Side-chain replacements in a nanobody directed at a Bacillales post-transcriptional regulator

The target is a post-transcriptional regulator from Bacillales, possibly a single domain of it: MVTPEEQLEHYIISSKELLTIEDIKELEHFFNHREYEMAFEGLIIELTNIDKYPNNFSFSHWKSLGKHFKLDKETVFDEYIWEKFMKWGKSYL

The starting nanobody, numbered sequentially along the chain rather than by an antibody scheme, is: DVQLVESGGGLVQPGGSLRLSCAASESTFSLYSYAWYRQGPGEQRELVAVISTRGKTYYADSVKGRFTISRDNAKNMVYLLMSNLRPEDTAVYYCNRPFRSPWGQGTQVTVSS

The two are predicted to dock like this:
């Protein structure tokens, strides 16, 4: 079965067409150094800033992964990111 | 637009200390997290430290216990106090909001034996 880390990798890949090369490189840096919580938080910051959704976006699956990586707990980059994520994800449909 | 100006770099001996400063021009400074990054010769830019809007901090393992990030919301300033400096800390240091571009010119820190 797909691990949470593999799911995160797939989400970063599916977001490549929406984000700049520099944005993706920073996410991959955190991912490759096993900073998975920081990588997921960064991905959500970037996607919510541009207010776009990767192809085949599933809010329920992304939300479950966000809880796994503690996006709803104390985070590093944006203390308010869970609220932003929830608003952004709910707007999808 | 945010303008971020780094200063305070210089030449220092191993074991020395420096305090870097980052001046932000935006009126909404208190609403954002800020980070210090560095880029050594021939290396990729790496995250050094983050300070959140509420003062929570994060440090890269390579600097934990030696560097302290702080902020002054009244002055729109972010600081990096670097202690017990080592030659491998030699880099251009940049201040930015996490996951933002463009980058400023940075401030050079050189630790030379």
């Amino acid at each position: 079965m797909v691990t949470p880390e593999e799911q995160l990798e797939h989400y970063i890949i599916s977001s490549k067409e929406l984000l700049t090369i520099e944005d993706i490189k920073e996410l991959e840096h955190f991912f490759n150094h096993r900073e998975y919580e920081m990588a997921f938080e960064g991905l959500i910051i970037e996607l919510t800033n541009i207010d776009k959704y990767p192809n085949n976006f599933s809010f329920s699956h992304w939300k479950s992964l966000g809880k796994h990586f503690k996006l709803d707990k104390e985070t590093v980059f944006d203390e308010y990111i869970w609220e932003k994520f929830m608003k952004w994800g709910k707007s999808y449909l | 637009d945010v303008q971020l100006v780094e200063s305070g770099g210089g030449l220092v001996q191993p074991g020395g200390s420096l305090r870097l400063s980052c001046a932000a021009s935006e009126s909404t400074f208190s609403l954002y997290s800020y980070a210090w990054y560095r880029q050594g010769p021939g290396e990729q830019r790496e995250l050094v430290a983050v300070i959140s809007t509420r003062g929570k901090t994060y440090y890269a393992d390579s600097v934990k216990g030696r560097f302290t990030i702080s902020r002054d919301n009244a002055k729109n300033m972010v600081y990096l106090l670097m202690s017990n400096l080592r030659p491998e800390d030699t880099a251009v240091y940049y201040c930015n909001r996490p996951f933002r571009s463009p980058w400023g010119q940075g401030t050079q820190v050189t630790v030379s034996s």

Every structure and every effect on binding described here is a computational prediction, not a measurement.

The first variant makes three replacements in the starting nanobody, our baseline: Ser52→Gly and Thr53→Ile in CDR2, and Pro98→Gly in CDR3. The set is predicted to be tolerated, with little net change. Ser52 and Thr53 give up their hydrogen bonds to Glu79 in a target loop, and Gly98 lacks the proline's packing on target Phe77. In exchange, the pose shifts, and Ile53 packs along the loop from Val76 to Glu79, making a backbone hydrogen bond with Val76. Nanobody Gln44 also gains a hydrogen bond to target Lys25. Gains and losses seem to cancel, and the baseline stays.

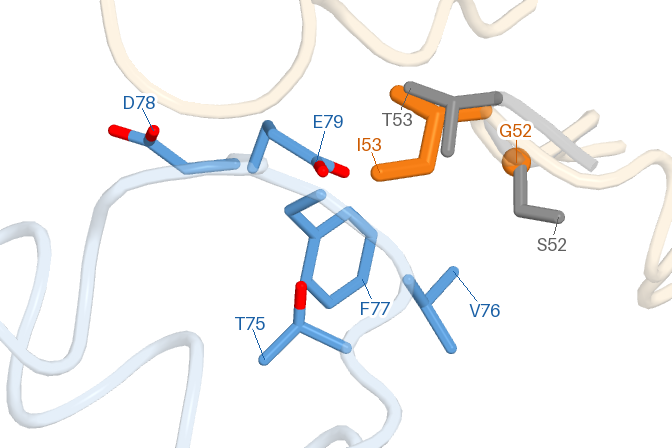
Thr53→Ile and Ser52→Gly beside target residues Thr75 to Glu79, with the old binder laid onto the new pose, old side chains in gray, new ones in orange and target residues in blue. Here and below, any dashes link polar atoms that lie close in one sampled model; the description keeps to bonds found in a majority of the models.

Combining Ser33→Met in CDR1 with Ser52→Gly and Tyr58→Asn in CDR2 is computed to be strongly unfavorable. No reliable pose emerges. In the baseline, Ser33 hydrogen-bonds to the backbone of target Phe77, and Tyr58 rests on target Met38 and Val76. Since Gly52 was tolerated in other company, suspicion falls on the long methionine or the loss of the aromatic ring.

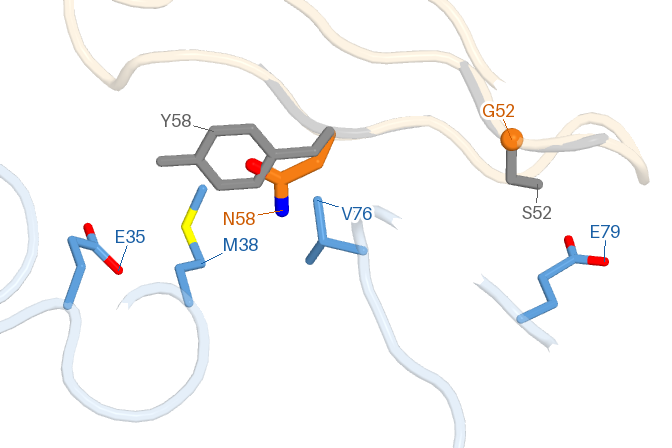
Tyr58→Asn and Ser52→Gly laid onto the baseline pose, near target Glu35, Met38, Val76 and Glu79.

Next come Ser33→Asn and, in CDR3, Phe99→Arg. The calculation heavily disfavors the pair and finds no convincing complex. Phe99 normally nestles among target Glu26, Leu27, Phe30, Gly42, Ile45 and Glu46, all in helices, and Phe77 from the loop. Despite the glutamates, much of this pocket is nonpolar, so a charged arginine is probably a poor substitute for the ring.

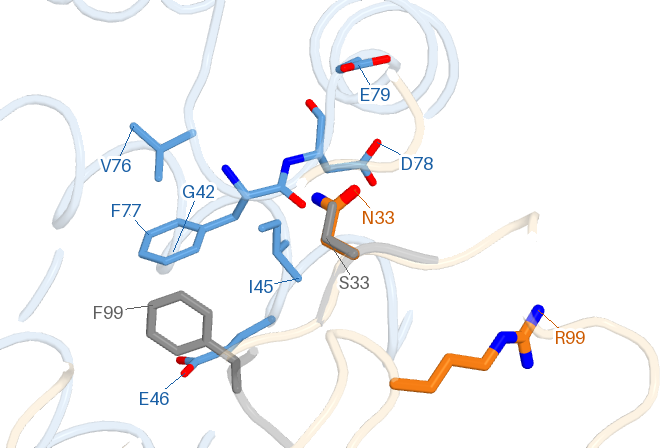
Phe99→Arg and Ser33→Asn laid onto the baseline pose, near target Gly42, Ile45, Glu46 and Val76 to Glu79.

Tyr58→Phe with Phe99→Tyr removes one hydroxyl and adds another, and is expected to hurt. Phe58 keeps the contact with target Val76 but loses Met38. Tyr99 touches the same pocket residues as phenylalanine, although burying its hydroxyl may carry a cost. Either replacement could be responsible.

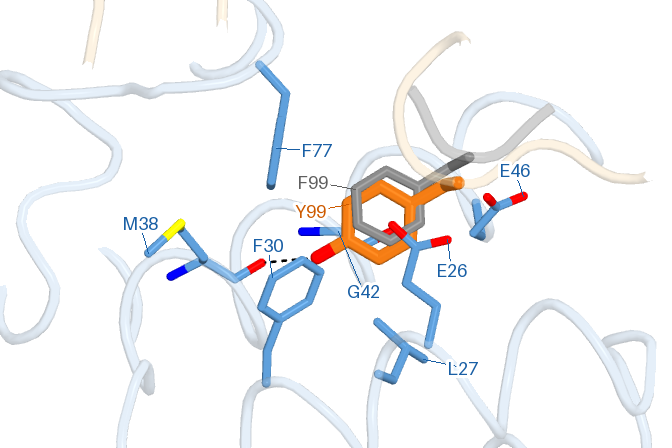
Phe99→Tyr among target Glu26, Leu27, Phe30, Met38, Gly42, Glu46 and Phe77.

A variant with Arg54→Lys and Lys56→Tyr in CDR2, plus Pro98→Ile, is predicted to be severely damaging. Its placement on the target is uncertain. Baseline Arg54 packs against target Glu79 and holds it through a salt bridge and a backbone hydrogen bond, while Lys56 hydrogen-bonds to the backbone of target Glu74 and Thr75. Lysine keeps arginine's charge but lacks its flat, multiple-donor head, and tyrosine removes a positive charge beside an acidic loop. Isoleucine may also disturb the CDR3 backbone next to Phe99.

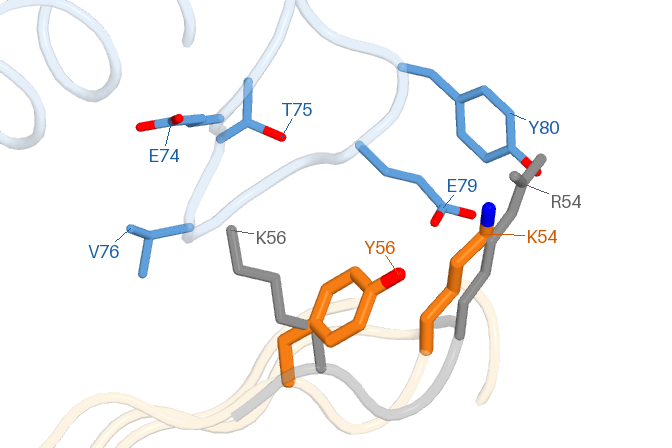
Arg54→Lys and Lys56→Tyr with target Glu74, Thr75, Val76, Glu79 and Tyr80.

Ser33→Gln and Phe99→Glu together are expected to hurt badly, and no dependable pose is found. Glutamate would bring a negative charge into a pocket flanked by target Glu26 and Glu46, while giving up the aromatic packing. Glutamine may also be too long for the place where serine meets the backbone of target Phe77.

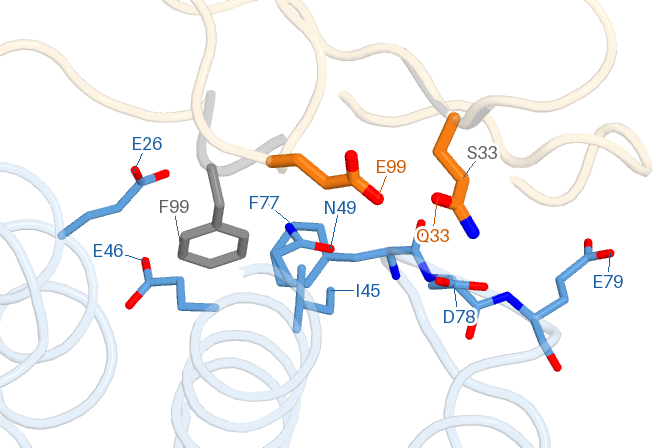
Phe99→Glu and Ser33→Gln laid onto the baseline pose, near target Glu26, Ile45, Glu46, Asn49 and Phe77 to Glu79.

The pairing of Ser33→Thr with Pro98→Ala is computed to be unfavorable. Thr33 preserves the hydrogen bond to the backbone of target Phe77 and adds packing on that residue, and Ala98 touches Phe77 just as proline does. The contacts do not explain the decline.

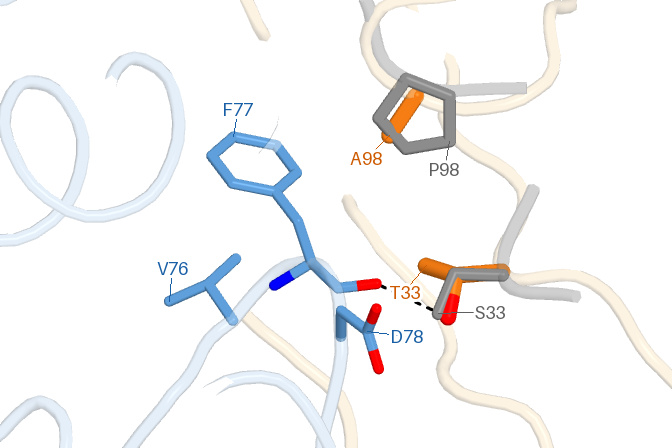
Ser33→Thr and Pro98→Ala beside target Val76, Phe77 and Asp78.

Within CDR2, Thr53→Lys is tried alongside Lys56→His. This variant is strongly disfavored by the calculation, which cannot place it with confidence. The replacements remove the hydroxyl that bonds to target Glu79 and the amine that reaches the backbone of target Glu74 and Thr75. Moving a lysine to another spot near the acidic loop does not compensate, which suggests that geometry matters as well as charge.

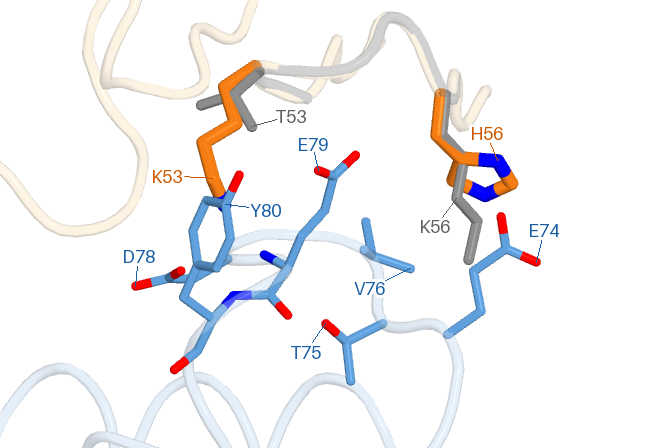
Thr53→Lys and Lys56→His laid onto the baseline pose, near target Glu74 to Val76 and Asp78 to Tyr80.

With Ser52→Asp and Arg54→Lys, the effect is predicted to be highly damaging. There is no trustworthy pose to inspect, but both original residues engage target Glu79. Aspartate would put a like charge where serine offers a hydrogen bond, and lysine may not reproduce arginine's hold on the glutamate.

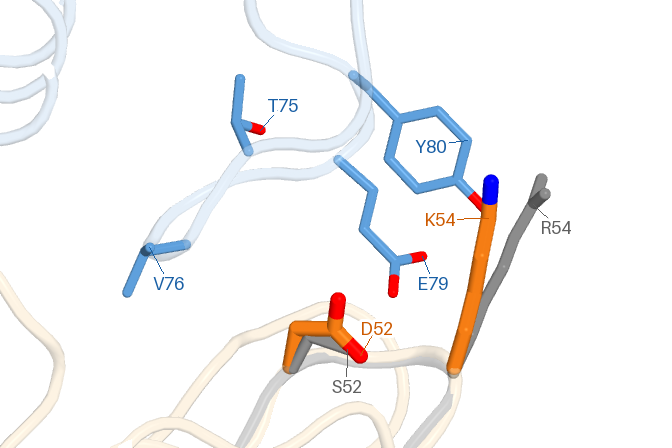
Arg54→Lys and Ser52→Asp laid onto the baseline pose, near target Thr75, Val76, Glu79 and Tyr80.

Tyr58→Val, accompanied by Ser101→Asn in CDR3, is disfavored by the calculation. The short valine still packs on target Val76 but no longer reaches Met38, the same contact that Phe58 lost. Asn101 only grazes target Glu22 and Asp23, where serine has no stable contact. The reduced reach at position 58 is the likelier cause.

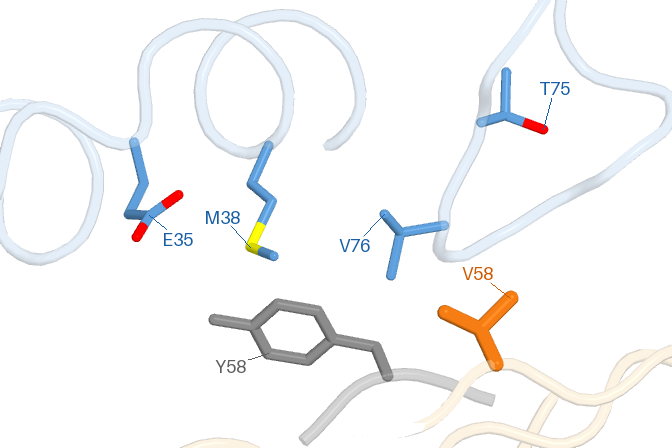
Tyr58→Val with target Glu35, Met38, Thr75 and Val76.

Arg54→Val joined to Phe99→Tyr is computed to be very unfavorable. The nanobody finds no well-defined position. Tyr99 still occupied the pocket when paired with Phe58, so the larger setback here plausibly comes from valine, which cannot form arginine's salt bridge with target Glu79.

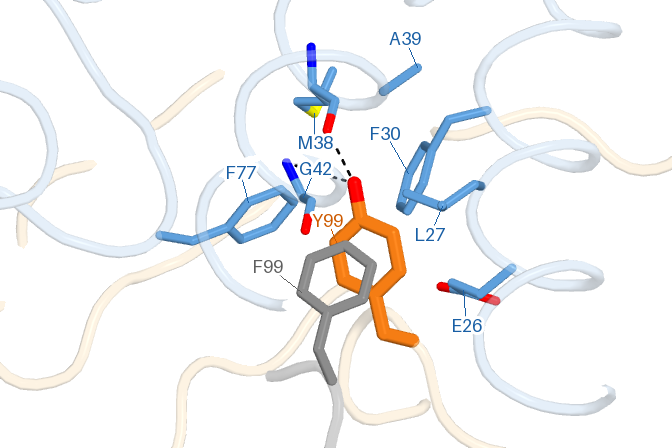
Phe99→Tyr among target Glu26, Leu27, Phe30, Met38, Ala39, Gly42 and Phe77.

The calculation disfavors the combination of Ser33→Asn, Thr53→Leu and Lys56→Asn. Asn33 packs on target Phe77 but loses the hydrogen bond to its backbone. Neither Leu53 nor Asn56 settles against the target, so the bonds to Glu79 and to the backbone of Glu74 and Thr75 disappear too. The target loop is left with fewer polar partners, a likely reason for the result.

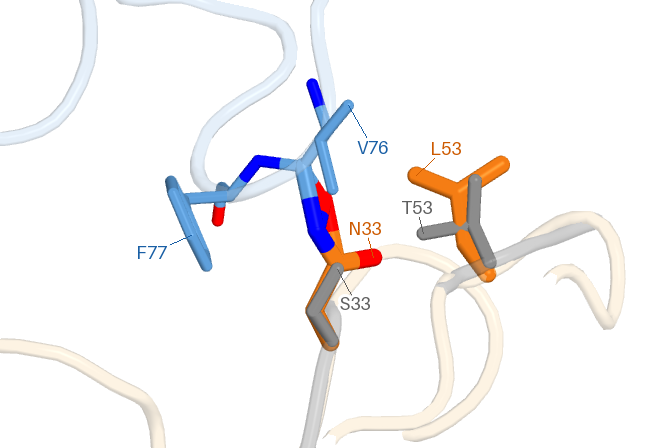
Ser33→Asn and Thr53→Leu near target Val76 and Phe77, with the old binder laid onto the new pose.

Ser33→Ala, Arg54→Pro and Pro98→Leu touch all three CDRs, and together they are expected to hurt greatly. No credible pose results. Proline removes the salt bridge to target Glu79, lacks a backbone NH and constrains CDR2, making it a natural suspect. Leucine also changes the shape presented to target Phe77. The variant says little about alanine itself.

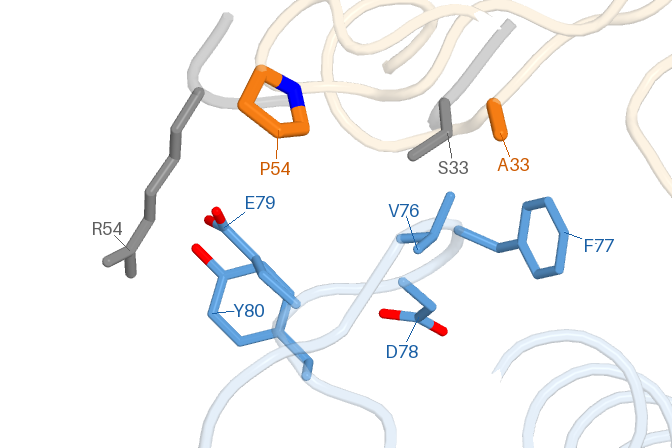
Ser33→Ala and Arg54→Pro beside target residues Val76 to Tyr80.

Another CDR2 pair, Ser52→Thr and Tyr58→His, is computed to be favorable and becomes the baseline. Threonine retains the hydrogen bond and packing with target Glu79. Histidine offers a smaller, more polar ring that still touches both Met38 and Val76 of the target, unlike phenylalanine or valine. Because the partners are unchanged, the contacts do not account for the gain, and neither replacement can be credited alone.

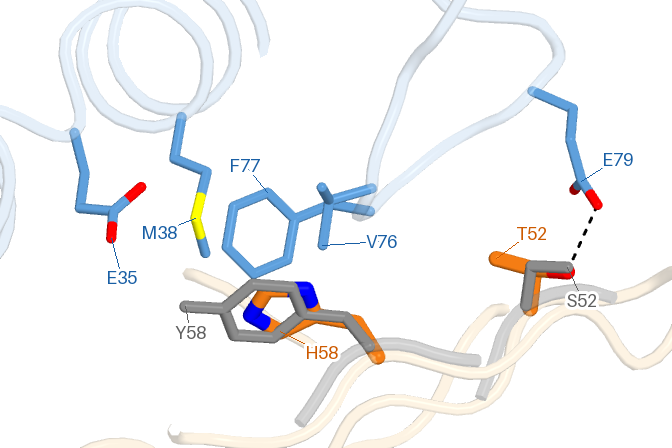
Tyr58→His and Ser52→Thr with target Glu35, Met38, Val76, Phe77 and Glu79.

On this baseline, Phe99→Arg with Ser101→Arg is predicted to be very damaging. The complex can no longer be modelled reliably. Ser101 only brushes target Glu22, and two arginines might seem a good match for such an acidic neighborhood. Any attraction apparently fails to repay the removal of Phe99 from its pocket.

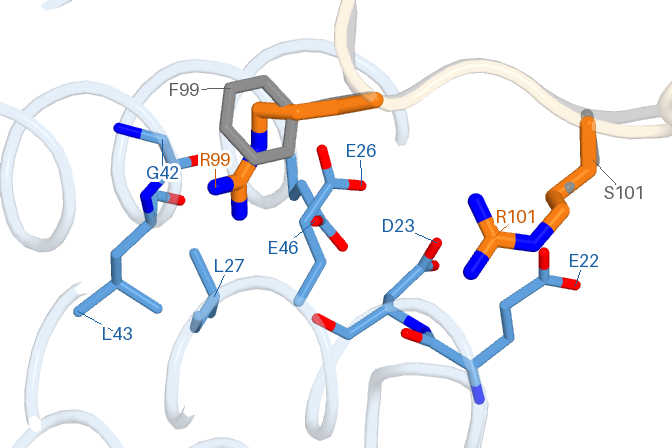
Phe99→Arg and Ser101→Arg laid onto the baseline pose, near target Glu22, Asp23, Glu26, Leu27, Gly42, Leu43 and Glu46.

Thr28→Asp and Ser33→Ala in CDR1 are combined with Thr53→Leu. The calculation favors this variant, and all three are carried forward. The pose shifts, and Ala33 packs on target Phe77 while pairing with it backbone to backbone, in place of serine's hydrogen bond. Thr53 had only a glancing contact with target Glu79 and Tyr80, whereas Leu53 makes a backbone hydrogen bond with Val76 and packs along Val76, Phe77 and Asp78. Nanobody Leu31 now pairs with the backbone of target Glu79 and packs on Glu79 and Tyr80. Asp28, like the threonine, makes no lasting contact.

This main-chain pairing seems to outweigh the packing that nanobody Leu47 loses on target Phe77, and Val50 on Val76 and Phe77. Ala33 and Leu53 each appeared earlier in a disfavored variant, so a replacement should not be judged from a single combination.

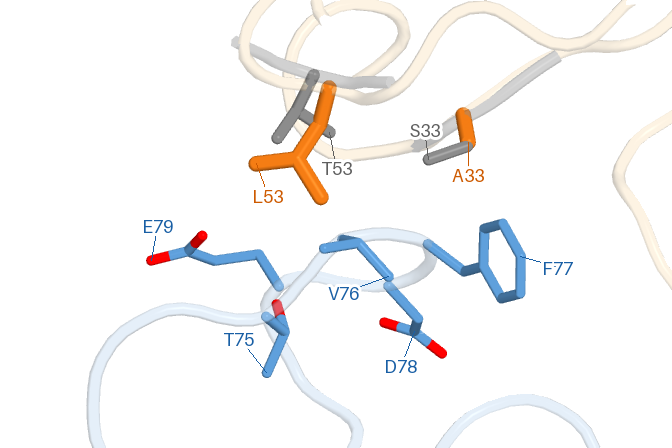
Thr53→Leu and Ser33→Ala beside target Thr75 to Glu79, with the old binder laid onto the new pose.

Thr52→Leu plus Phe99→Lys is expected to hurt severely, leaving no reliable pose. Thr52 now rests on target Val76, where a larger leucine could crowd the loop. Lysine at 99 again trades the ring for a charge against target Leu27, Phe30 and Phe77, and probably fits there no better than arginine or glutamate.

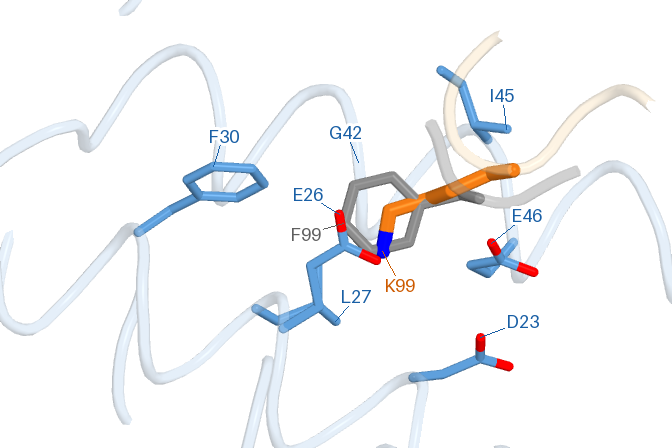
Phe99→Lys among target Asp23, Glu26, Leu27, Phe30, Gly42, Ile45 and Glu46.

When Leu53→His, Arg54→Gln and Phe99→Lys are made together, the result is computed to be strongly unfavorable. The nanobody adopts a different pose. Lys99 leaves the pocket to pack on target Glu37 and Glu74, forming a salt bridge with the latter, and His53 moves from the target loop to His29. Gln54 has no steady partner, whereas arginine formed salt bridges with target Glu74 and Glu79 and bonded to the backbone of Thr75. A new salt bridge is evidently little compensation for the lost arrangement.

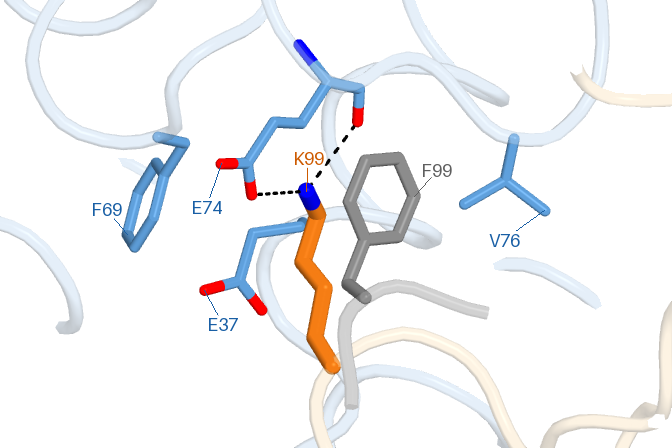
Phe99→Lys with target Glu37, Phe69, Glu74 and Val76, the old binder laid onto the new pose.

Leu31→Gly in CDR1 with Thr57→Ile in CDR2 is predicted to be advantageous, and both are kept. Gly31 loses leucine's packing on target Glu79 and Tyr80 but retains the backbone hydrogen bond with Glu79. Nanobody Asp28 now packs on Tyr80 and hydrogen-bonds to it, perhaps because glycine gives CDR1 room to adjust. Position 57 has no stable target contact before or after, so any contribution from isoleucine is probably indirect. The gain comes even though Leu53 loses touch with target Asp78 and nanobody Arg97 approaches the like-charged target Lys84.

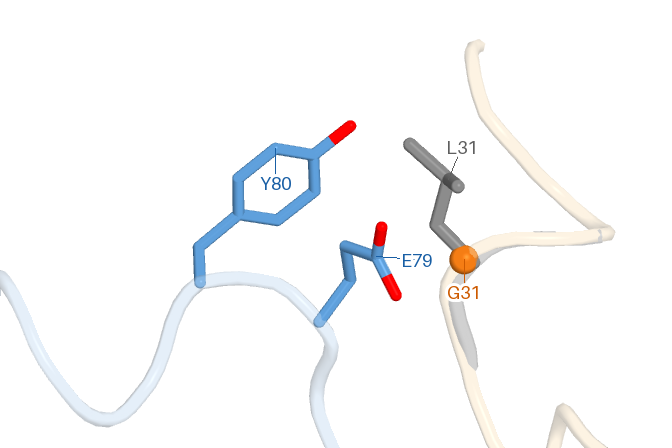
Leu31→Gly beside target Glu79 and Tyr80.

This variant is the best overall, with a confidently modelled interface and a large predicted improvement over the start. It carries Thr28→Asp, Leu31→Gly, Ser33→Ala, Ser52→Thr, Thr53→Leu, Thr57→Ile and Tyr58→His, and its sequence is: DVQLVESGGGLVQPGGSLRLSCAASESDFSGYAYAWYRQGPGEQRELVAVITLRGKIHYADSVKGRFTISRDNAKNMVYLLMSNLRPEDTAVYYCNRPFRSPWGQGTQVTVSS

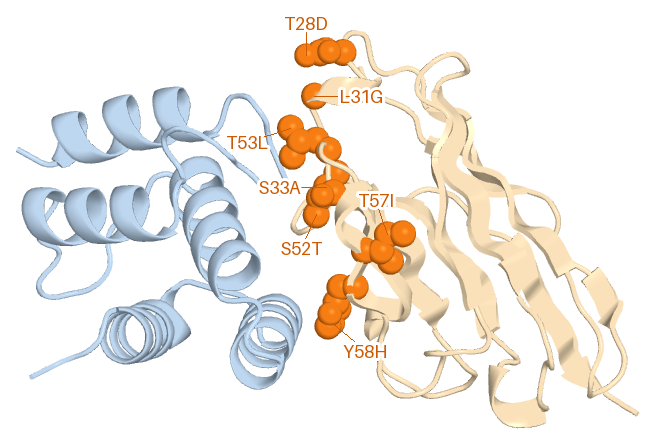
The whole final complex, with the target in pale blue, the nanobody in pale orange and side chains that differ from the start as orange spheres.

For this target, the predictions favor a phenylalanine at nanobody position 99, set in the pocket formed by target Glu26, Leu27, Phe30, Gly42, Glu46 and Phe77, with Pro98 beside it on Phe77. They also favor main-chain pairing with the target loop: Gly31 with Glu79, Ala33 with Phe77 and Leu53 with Val76. Small side chains at 31 and 33, a compact threonine at 52 and a nonpolar side chain at 53 appear to suit that close approach. Nanobody Asp28 and Tyr32 add contacts with target Tyr80.

Around this core, the predictions favor keeping Arg54, which finally lies against target Glu74 and bonds to the backbone of Thr75, and Lys56, which forms a salt bridge with target Glu35. At 58 they favor a polar ring: histidine hydrogen-bonds to target His29 and packs on Phe30, His33, Glu35 and Met38. The framework contributes too, with Tyr37, Gln44 and Asp61 hydrogen-bonding to target Glu26, Lys25 and His33, respectively, and Leu47 resting on target Phe30.

What the predictions advise against is a charge or even a tyrosine at 99, replacement of Arg54 or Lys56, long side chains at 33, bulky ones at 98, and aspartate or leucine at 52. Each was tested only alongside other replacements, so the firmest warnings are the most often repeated: every variant that alters Phe99 or Arg54 is computed to be unfavorable.